Engineer: How does a helical minibinder hold a surface where acidic side chains sit beside small and nonpolar residues? It has to match charges while shielding nonpolar patches from water. The target is a bacterial SRPBCC domain-containing protein.

Target sequence: MLEIAHRIGIKAPVAQVYQALATPEGVAGWWTEETDGDRHPGGILQLRFTANGEDRGAMQMKLRELQPSSLVLWEVLARPPEWTGTHIRFALHQEGEYSIVLFTHDGWGERAEFIRHCNTKWAMFLMSLKSLLETGSGQPSPRDIKIDEWN

Starting binder: MLSEEEKKERFRERMRAKAERTVRRLAFGLFATGGLDLSDEEIYKKMEEEVLEEFSPEELKEYGVTKEEMKKAFKKLREEMRAAQ

A model of the two together, with the target as the first chain:
């Protein structure tokens, strides 16, 4: 089974990194500005990506695990079809001045060109997360860099 | 079917929701790097810029929302969010 995996170091307290991943206002700072929802285990995070005025419906993430300063685990409940049933995991630990984020997005059914696109976009959004926490500003959708016709 | 007044009111609700999310997002970023008061003029100035970028002049015209109405709405939102602190 295929997975997307990244490692990134962020010069910020791990508790602040956790908050950026575990709260709607935090996620809005690095992934997509159109983020609303819960902040408790078992809750739902709702996100919208809009490009050129087209709304493709809300992505929904179940907050499967929220371990303060240690782990955020999302299960994709809806949208896009390729993501449904997959898991997105942020595991956190401290190495000196860096809070290390070990990212995985797994549960993909088959190798597809779409996975390659998502691999690049995840790297870019993790850099957005780093920028948010180190400077106060990320590059969430719709202000993210567009890389192809899938955005 | 929605009336013209209902369509305009729903559009205003969308703009207000965007403005509130924007303030909370910007406040999170400033909090993450050192903490700031939500009364900071810079946060609200950035929020207004981002909302005006999001809602095109064509959309504003379609729903009959003027710049003056928007400025009044932003001022009211700032007052409401400061009171909720």
């Amino acid at each position: 089974m295929l997975e997307i995996a990244h490692r990134i170091g962020i010069k910020a307290p791990v508790a602040q990194v956790y908050q950026a991943l575990a709260t709607p206002e935090g996620v809005a700072g690095w992934w997509t500005e159109e983020t609303d929802g819960d902040r408790h285990p078992g809750g739902i995070l709702q996100l919208r990506f809009t490009a050129n005025g087209e709304d493709r419906g809300a992505m929904q993430m179940k907050l499967r695990e929220l371990q303060p300063s240690s782990l955020v685990l999302w299960e994709v409940l809806a949208r896009p079809p390729e993501w449904t049933g997959t898991h997105i995991r942020f595991a956190l630990h401290q190495e000196g001045e860096y809070s290390i984020v070990l990212f995985t997005h797994d549960g993909w059914g088959e190798r597809a060109e779409f996975i390659r696109h998502c691999n690049t976009k995840w790297a870019m959004f993790l850099m957005s997360l780093k920028s948010l926490l180190e400077t106060g500003s990320g590059q969430p959708s719709p202000r993210d860099i567009k890389i192809d016709e899938w955005n | 079917m929605l009336s013209e007044e209902e369509k305009k009111e729903r559009f205003r609700e969308r703009m207000r929701a965007k403005a509130e999310r924007t303030v909370r997002r910007l406040a999170f970023g400033l909090f993450a790097t050192g903490g700031l008061d939500l009364s900071d003029e810079e946060i609200y100035k950035k929020m207004e810029e981002e909302v005006l970028e999001e809602f095109s002049p064509e959309e504003l015209k379609e729903y009959g929302v003027t710049k003056e109405e928007m400025k009044k709405a932003f001022k009211k939102l700032r007052e409401e969010m400061r009171a909720a602190q």

Analyst: In the starting model, the binder's first helix makes most of the contacts, with Lys18, Arg21 and Arg25 facing target carboxylates and Phe28 lying across two target helices. Every structure and outcome here is a computed prediction rather than a laboratory measurement.

Engineer: Each variant is compared with its parent, the best design so far. What does G29N do? Binder Gly29 only grazes target Leu132 and Gly136.

Analyst: Predicted affinity is far lower, and the variant has no reliable placement on the target. Glycine may allow a close approach that an asparagine side chain obstructs.

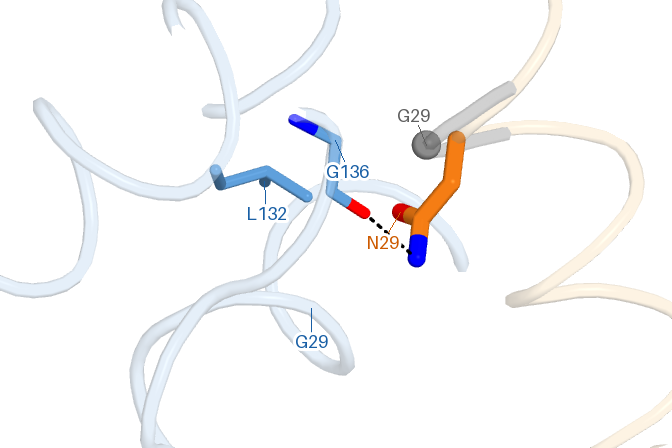
G29N near target Gly29, Leu132 and Gly136, with the old side chain in gray, the new one in orange and target residues in blue. The close-ups each come from a single predicted structure, whose polar contacts are dashed; some don't hold up in repeat predictions, and the text doesn't count them.

Engineer: What about R21E/R24Q/K46Y? Binder Arg21 forms salt bridges with target Glu34 and Asp36, Arg24 brushes target Glu25, and Lys46 has no lasting contact.

Analyst: It is a much poorer predicted binder, with no dependable binding geometry. Reversing a charge beside two carboxylates could create repulsion, although the three mutations cannot be separated.

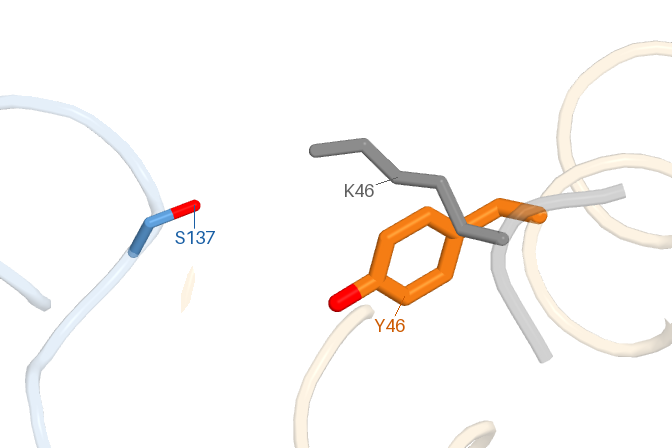
K46Y near target Ser137, with the variant overlaid on the parent's pose.

Engineer: R21Q/T33V/E53A changes the same arginine, along with binder Thr33, which rests against target Thr135, and Glu53, which has no regular partner.

Analyst: This variant is inferior by the score, and its position is uncertain. Glutamine can form hydrogen bonds but not salt bridges, and valine lacks threonine's hydroxyl. Either loss could matter.

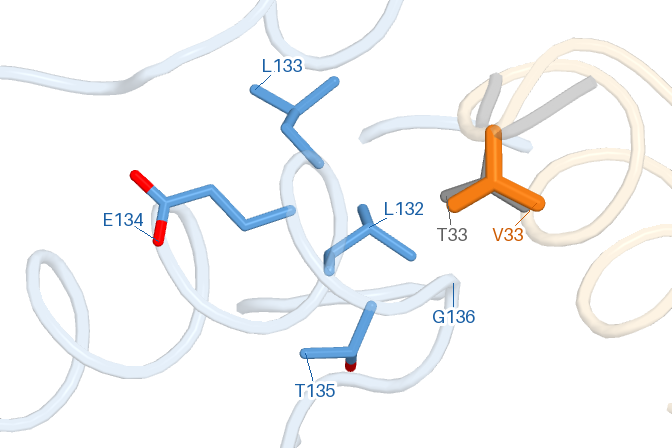
T33V beside the target stretch from Leu132 to Gly136.

Engineer: And F28A/T33E/K75E? Binder Phe28 lies against target Gln19, Ala20, Glu25, Gly26 and Leu132. Thr33 meets target Thr135, while Lys75 makes no consistent contact.

Analyst: It is expected to be a far weaker binder, and no convincing complex emerges. Losing the ring probably leaves a gap, and two added glutamates may suit this acidic site poorly.

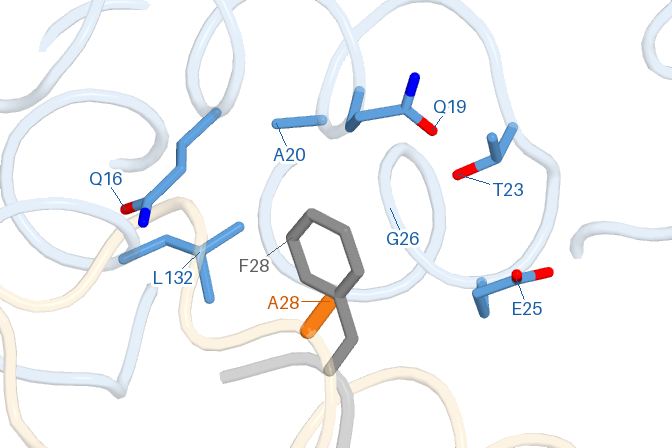
F28A overlaid on the parent's pose, near target Gln19, Ala20, Glu25, Gly26 and Leu132.

Engineer: How does R21M fare alone, replacing the arginine that pairs with target Glu34 and Asp36?

Analyst: Predicted affinity is lower, with no settled pose. Methionine keeps a long, flexible chain but has no charge, which suggests that reach alone is insufficient here.

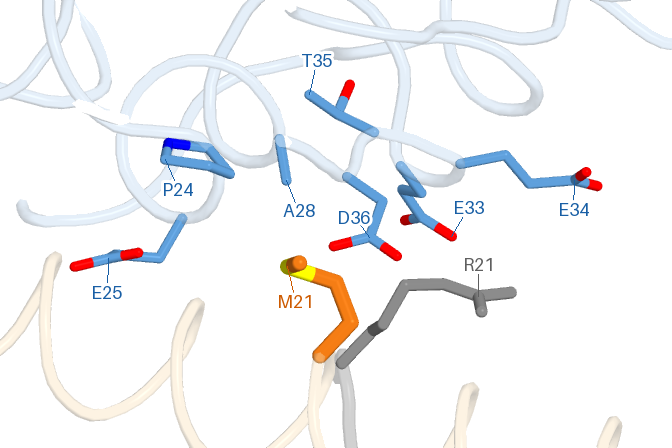
R21M near target Glu33, Glu34, Thr35 and Asp36.

Engineer: R24F/F28A/E59D removes the binder's ring from beside target Leu132 and adds one at Arg24, which skims target Glu25. Binder Glu59 has no stable contact.

Analyst: The variant is far inferior by the score and cannot be placed reliably. A ring one helical turn away apparently does not substitute for Phe28, at least in this combination.

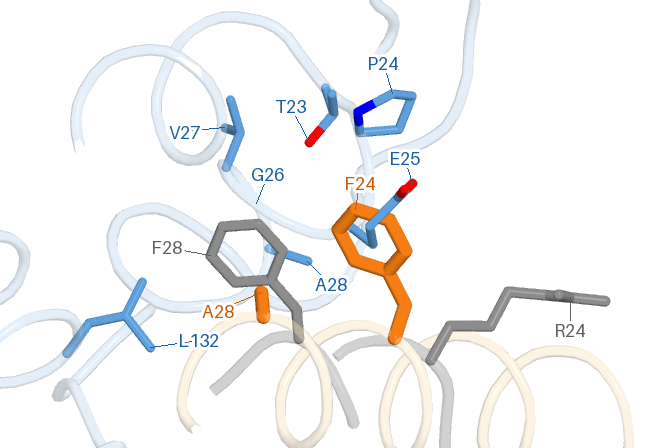
R24F/F28A overlaid on the parent's pose, near target Glu25, Gly26 and Leu132.

Engineer: What follows from T33E/K46E/E59D? Of those binder residues, only Thr33 has a regular partner, target Thr135.

Analyst: The result is a much poorer predicted binder whose docking is unresolved. The binder becomes more negative, which may be unfavorable against an acidic surface, but no single mutation is isolated.

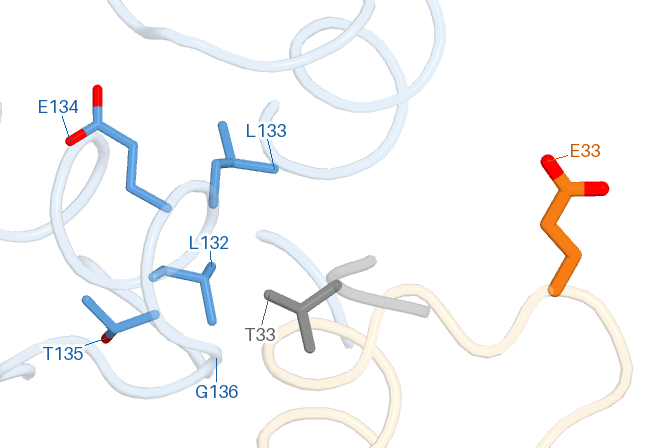
T33E overlaid on the parent's pose, beside target residues Leu132 to Gly136.

Engineer: Take F28A by itself, shortening the binder side chain that spans target Gln19, Ala20, Glu25, Gly26 and Leu132.

Analyst: Predicted affinity is far lower, and the pose becomes unreliable. This mutation is therefore enough for a large loss. The likely reason is that a methyl group cannot cover the shallow surface exposed by small residues such as target Ala20 and Gly26.

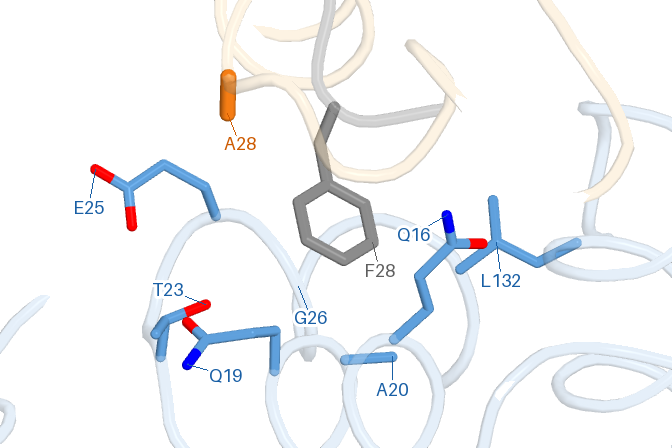
F28A among target Gln19, Ala20, Thr23, Glu25, Gly26 and Leu132.

Engineer: What about K46S? Lys46, in the binder's second helix, has no persistent target contact.

Analyst: It is expected to be a weaker binder, again without a trustworthy pose. Contacts do not explain this. Lost positive charge or serine's lower helix propensity might contribute.

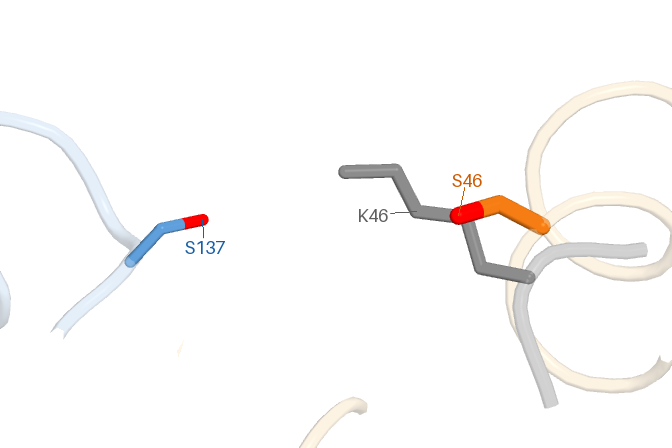
K46S near target Ser137, with the variant overlaid on the parent's pose.

Engineer: In R24L/F31M/E50M, the original binder residues sit at the margins. Arg24 grazes target Glu25, Phe31 grazes target Gln16, and Glu50 lies near the similarly charged target Glu33.

Analyst: By the score it is far inferior, with no well-defined complex. Any relief from removing the glutamate seems outweighed, perhaps by lost charge at position 24 or altered packing at position 31.

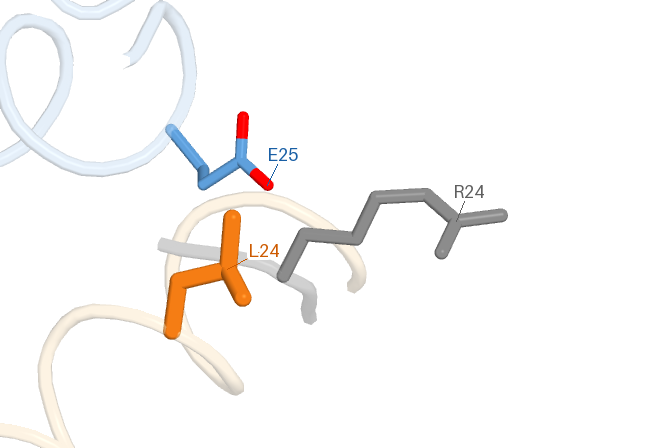
R24L beside target Glu25.

Engineer: And R21Y, putting an aromatic residue where the binder's arginine bridges to target Glu34 and Asp36?

Analyst: That gives a much poorer predicted binder with an uncertain position. Glutamate, glutamine, methionine and tyrosine all lack arginine's positive charge, the likely common cause. Tyrosine's rigid ring may also fit badly.

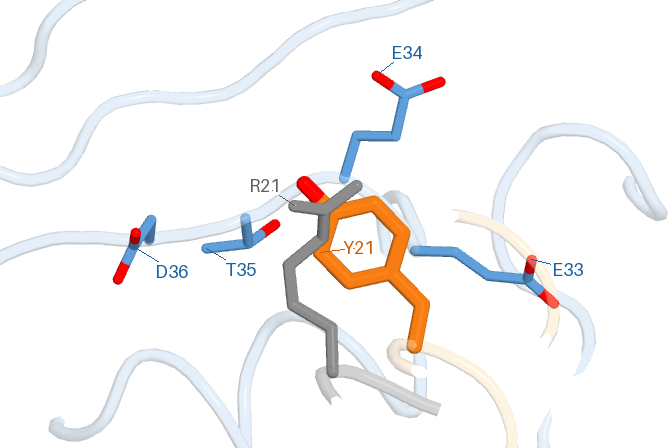
R21Y near target Glu33, Glu34, Thr35 and Asp36.

Engineer: What does F11R do? Phe11 sits early in the binder's first helix and has no lasting target contact.

Analyst: Predicted affinity is far higher, and this becomes the parent. Arg11 has no regular partner either, but contacts shift elsewhere. Binder Thr33 now meets target Gly136, and Leu77 rests against target Glu25. Binder Glu50 and Glu54 no longer sit close to target Glu33 and Glu34, respectively.

There are costs: binder Lys18 loses its salt bridge to target Glu33, and binder Glu80 approaches target Glu25. The benefit seems indirect, perhaps through overall charge or a change in how the binder's helices settle.

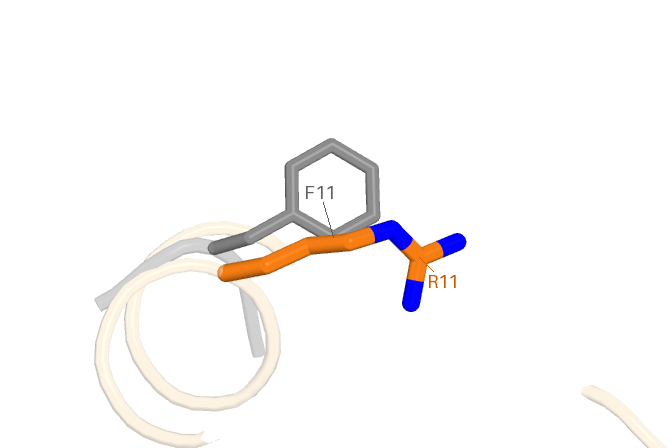
F11R, with no target residue close enough to be drawn.

Engineer: On that parent, what about A17K? Ala17 is in the same binder helix, also without a consistent target contact.

Analyst: It is expected to be a far weaker binder. Lys17 gains no stable partner, so contacts leave the loss unexplained. Evidently, adding positive charge does not help everywhere.

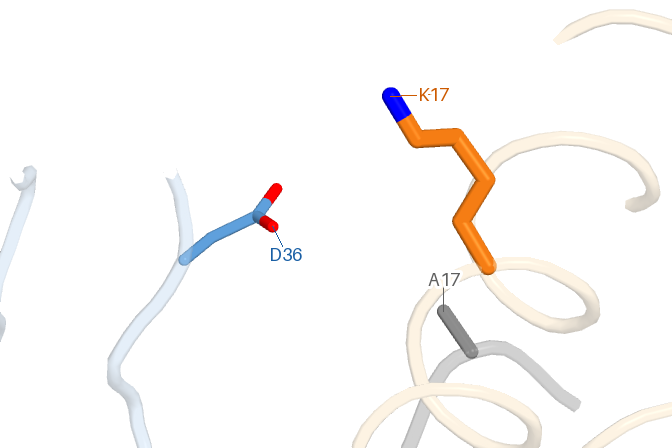
A17K near target Asp36.

Engineer: R24G/R25S/F28M changes the middle of that helix. Binder Arg24 now rests against target Glu25. Arg25 lies on target Ala28 and Gly29 and forms a salt bridge with Glu33, though near target Arg143. Phe28 covers its patch around target Ala20.

Analyst: The variant is far inferior by the score and has no reliable pose. It removes two charges and a ring, and glycine may loosen the helix. Any of these could contribute.

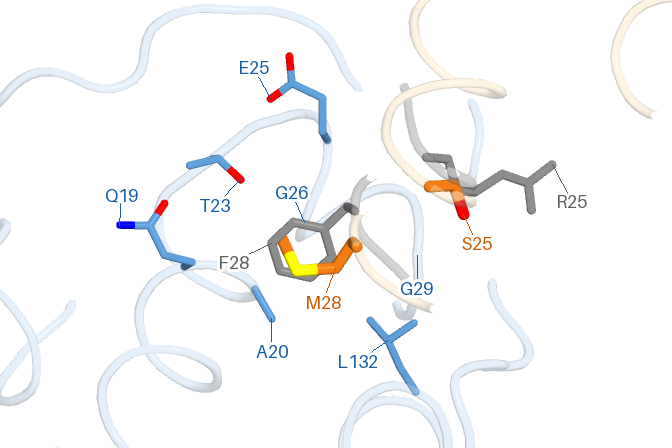
R25S/F28M near target Ala20, Glu25, Gly26, Gly29 and Leu132.

Engineer: How about R24A/F28L/G29Q? It replaces the binder's arginine against target Glu25, the ring beside it, and the glycine that brushes target Leu132 and Gly136.

Analyst: Predicted affinity is much lower, and placement is uncertain. Leucine is nonpolar but lacks a flat face, while glutamine could crowd position 29, as asparagine may have. Their separate effects are unknown.

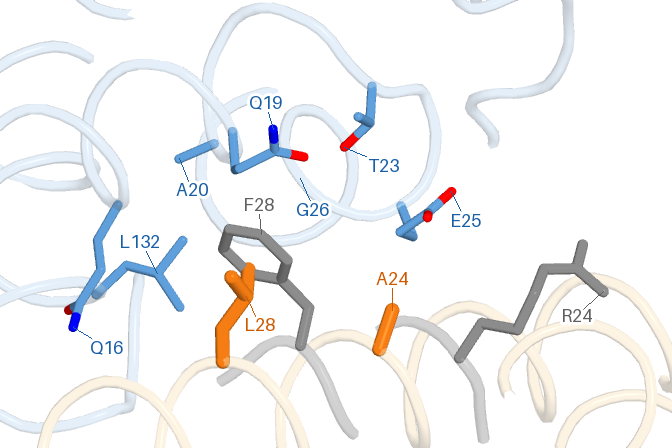
R24A/F28L near target Gln19, Ala20, Glu25, Gly26 and Leu132.

Engineer: Consider R24K/F31V/A32V. Binder Arg24 lies against target Glu25, Phe31 lightly touches target Gln16, and Ala32 just reaches target Gln16 and Leu133.

Analyst: It is a far poorer predicted binder. Val32 sits more firmly against target Gln16 and Leu133, but Lys24 only skims Glu25, and Val31 still only grazes Gln16. Binder Thr33 loses target Gly136, while Leu77 and Glu80 leave target Glu25. The added bulk may displace the binder, or two beta-branched valines may strain its helix. A closer local contact need not improve the whole interface.

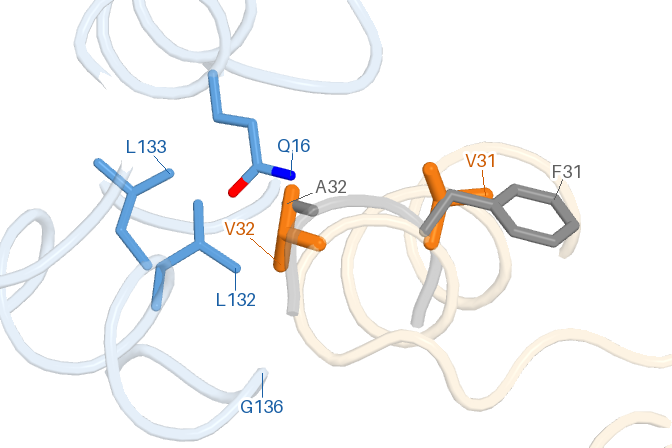
F31V/A32V near target Gln16, Leu132, Leu133 and Gly136.

Engineer: What happens with E20M/Y44K/P57E? These lie in the binder's first, second and third helices, and none has a regular target contact.

Analyst: This variant is superior by the score and becomes the parent, retaining F11R. The new residues make no lasting contacts either, so the interface offers no direct explanation. Changes in helix stability or charge distribution are possible, but no one mutation can take the credit.

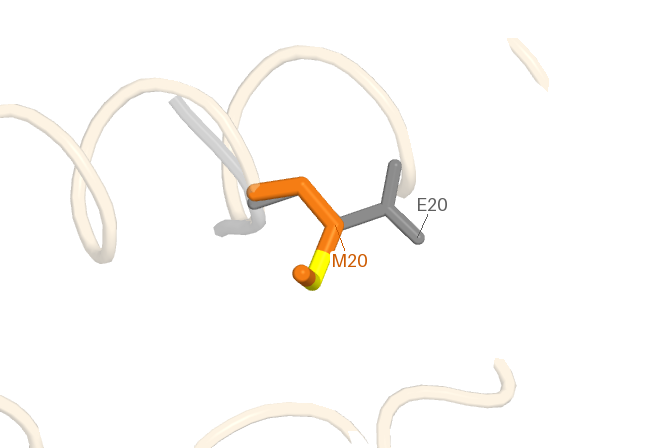
E20M, with no target residue near enough to be shown.

Engineer: And F28Y/E80K/Q85H? Binder Phe28 still covers target Gln19, Ala20, Glu25, Gly26 and Leu132. Glu80 is near the negatively charged target Glu25, and Gln85 brushes target Gln16.

Analyst: It is expected to be a much weaker binder. Tyr28 hydrogen-bonds to the backbone of target Ala20 and keeps its contacts with Glu25, Gly26 and Leu132, but not Gln19. Binder Lys80 lies near target Arg39, exchanging one like-charge pairing for another, and His85 still grazes target Gln16.

Binder Arg21 settles against target Glu34 but loses Asp36, including the salt bridge, and Arg25 loses target Ala28. Accommodating the hydroxyl may shift the helix, though the other mutations could also be responsible.

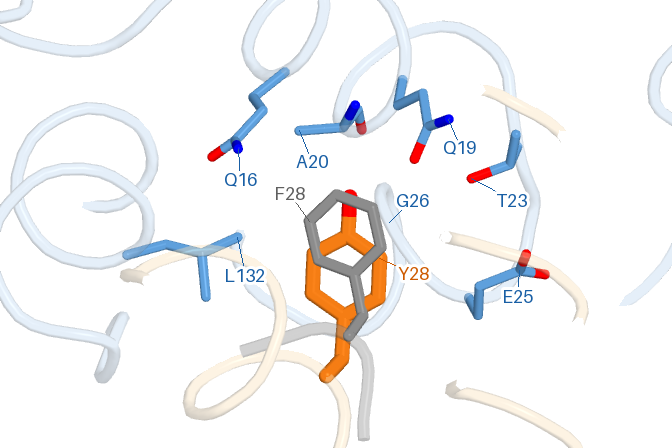
F28Y among target Gln19, Ala20, Thr23, Glu25, Gly26 and Leu132.

Engineer: Which design is best overall?

Analyst: The one carrying F11R/E20M/Y44K/P57E. Its predicted affinity is far higher than the starting design's, and its interface is modelled with confidence.

Final binder: MLSEEEKKERRRERMRAKAMRTVRRLAFGLFATGGLDLSDEEIKKKMEEEVLEEFSEEELKEYGVTKEEMKKAFKKLREEMRAAQ

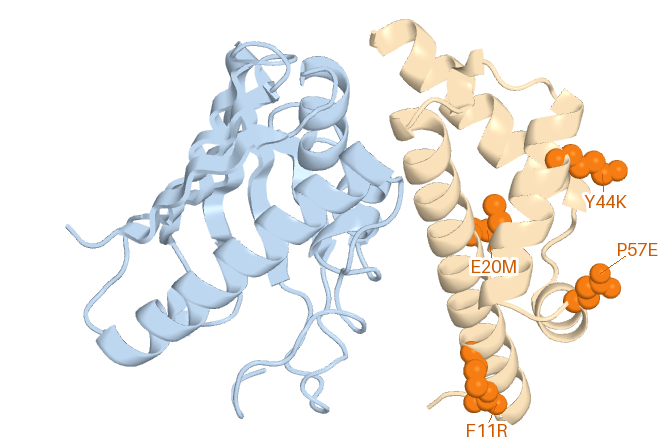
The final complex, with the target in pale blue, the binder in pale orange and side chains that differ from the start as orange spheres.

Engineer: What does this target want from a binder?

Analyst: The predictions favor a helix presenting positive side chains beside a flat nonpolar ring. Binder Arg21 pairs with target Glu34 and Asp36, and Phe28 covers the patch around target Ala20, Gly26 and Leu132. Single mutations support both, and they also favor keeping binder position 29 as small as glycine.

Binder Arg25 bridges to target Glu33, Thr33 lies against target Leu133, Thr135 and Gly136, and Leu77 meets target Glu25. Those contacts suggest a long cation, a compact neutral residue and a nonpolar side chain, respectively, though none is tested alone. Binder Glu54 and Glu80 remain near target Glu33 and Glu25, so some like-charge proximity appears tolerable.

The predictions argue against removing the charge at position 21, shrinking the ring at 28, enlarging 29 or adding positive charge indiscriminately. They favor preserving the contacting face while exploring positions outside it, where the gains here arise, and checking each change for its effect on the whole interface.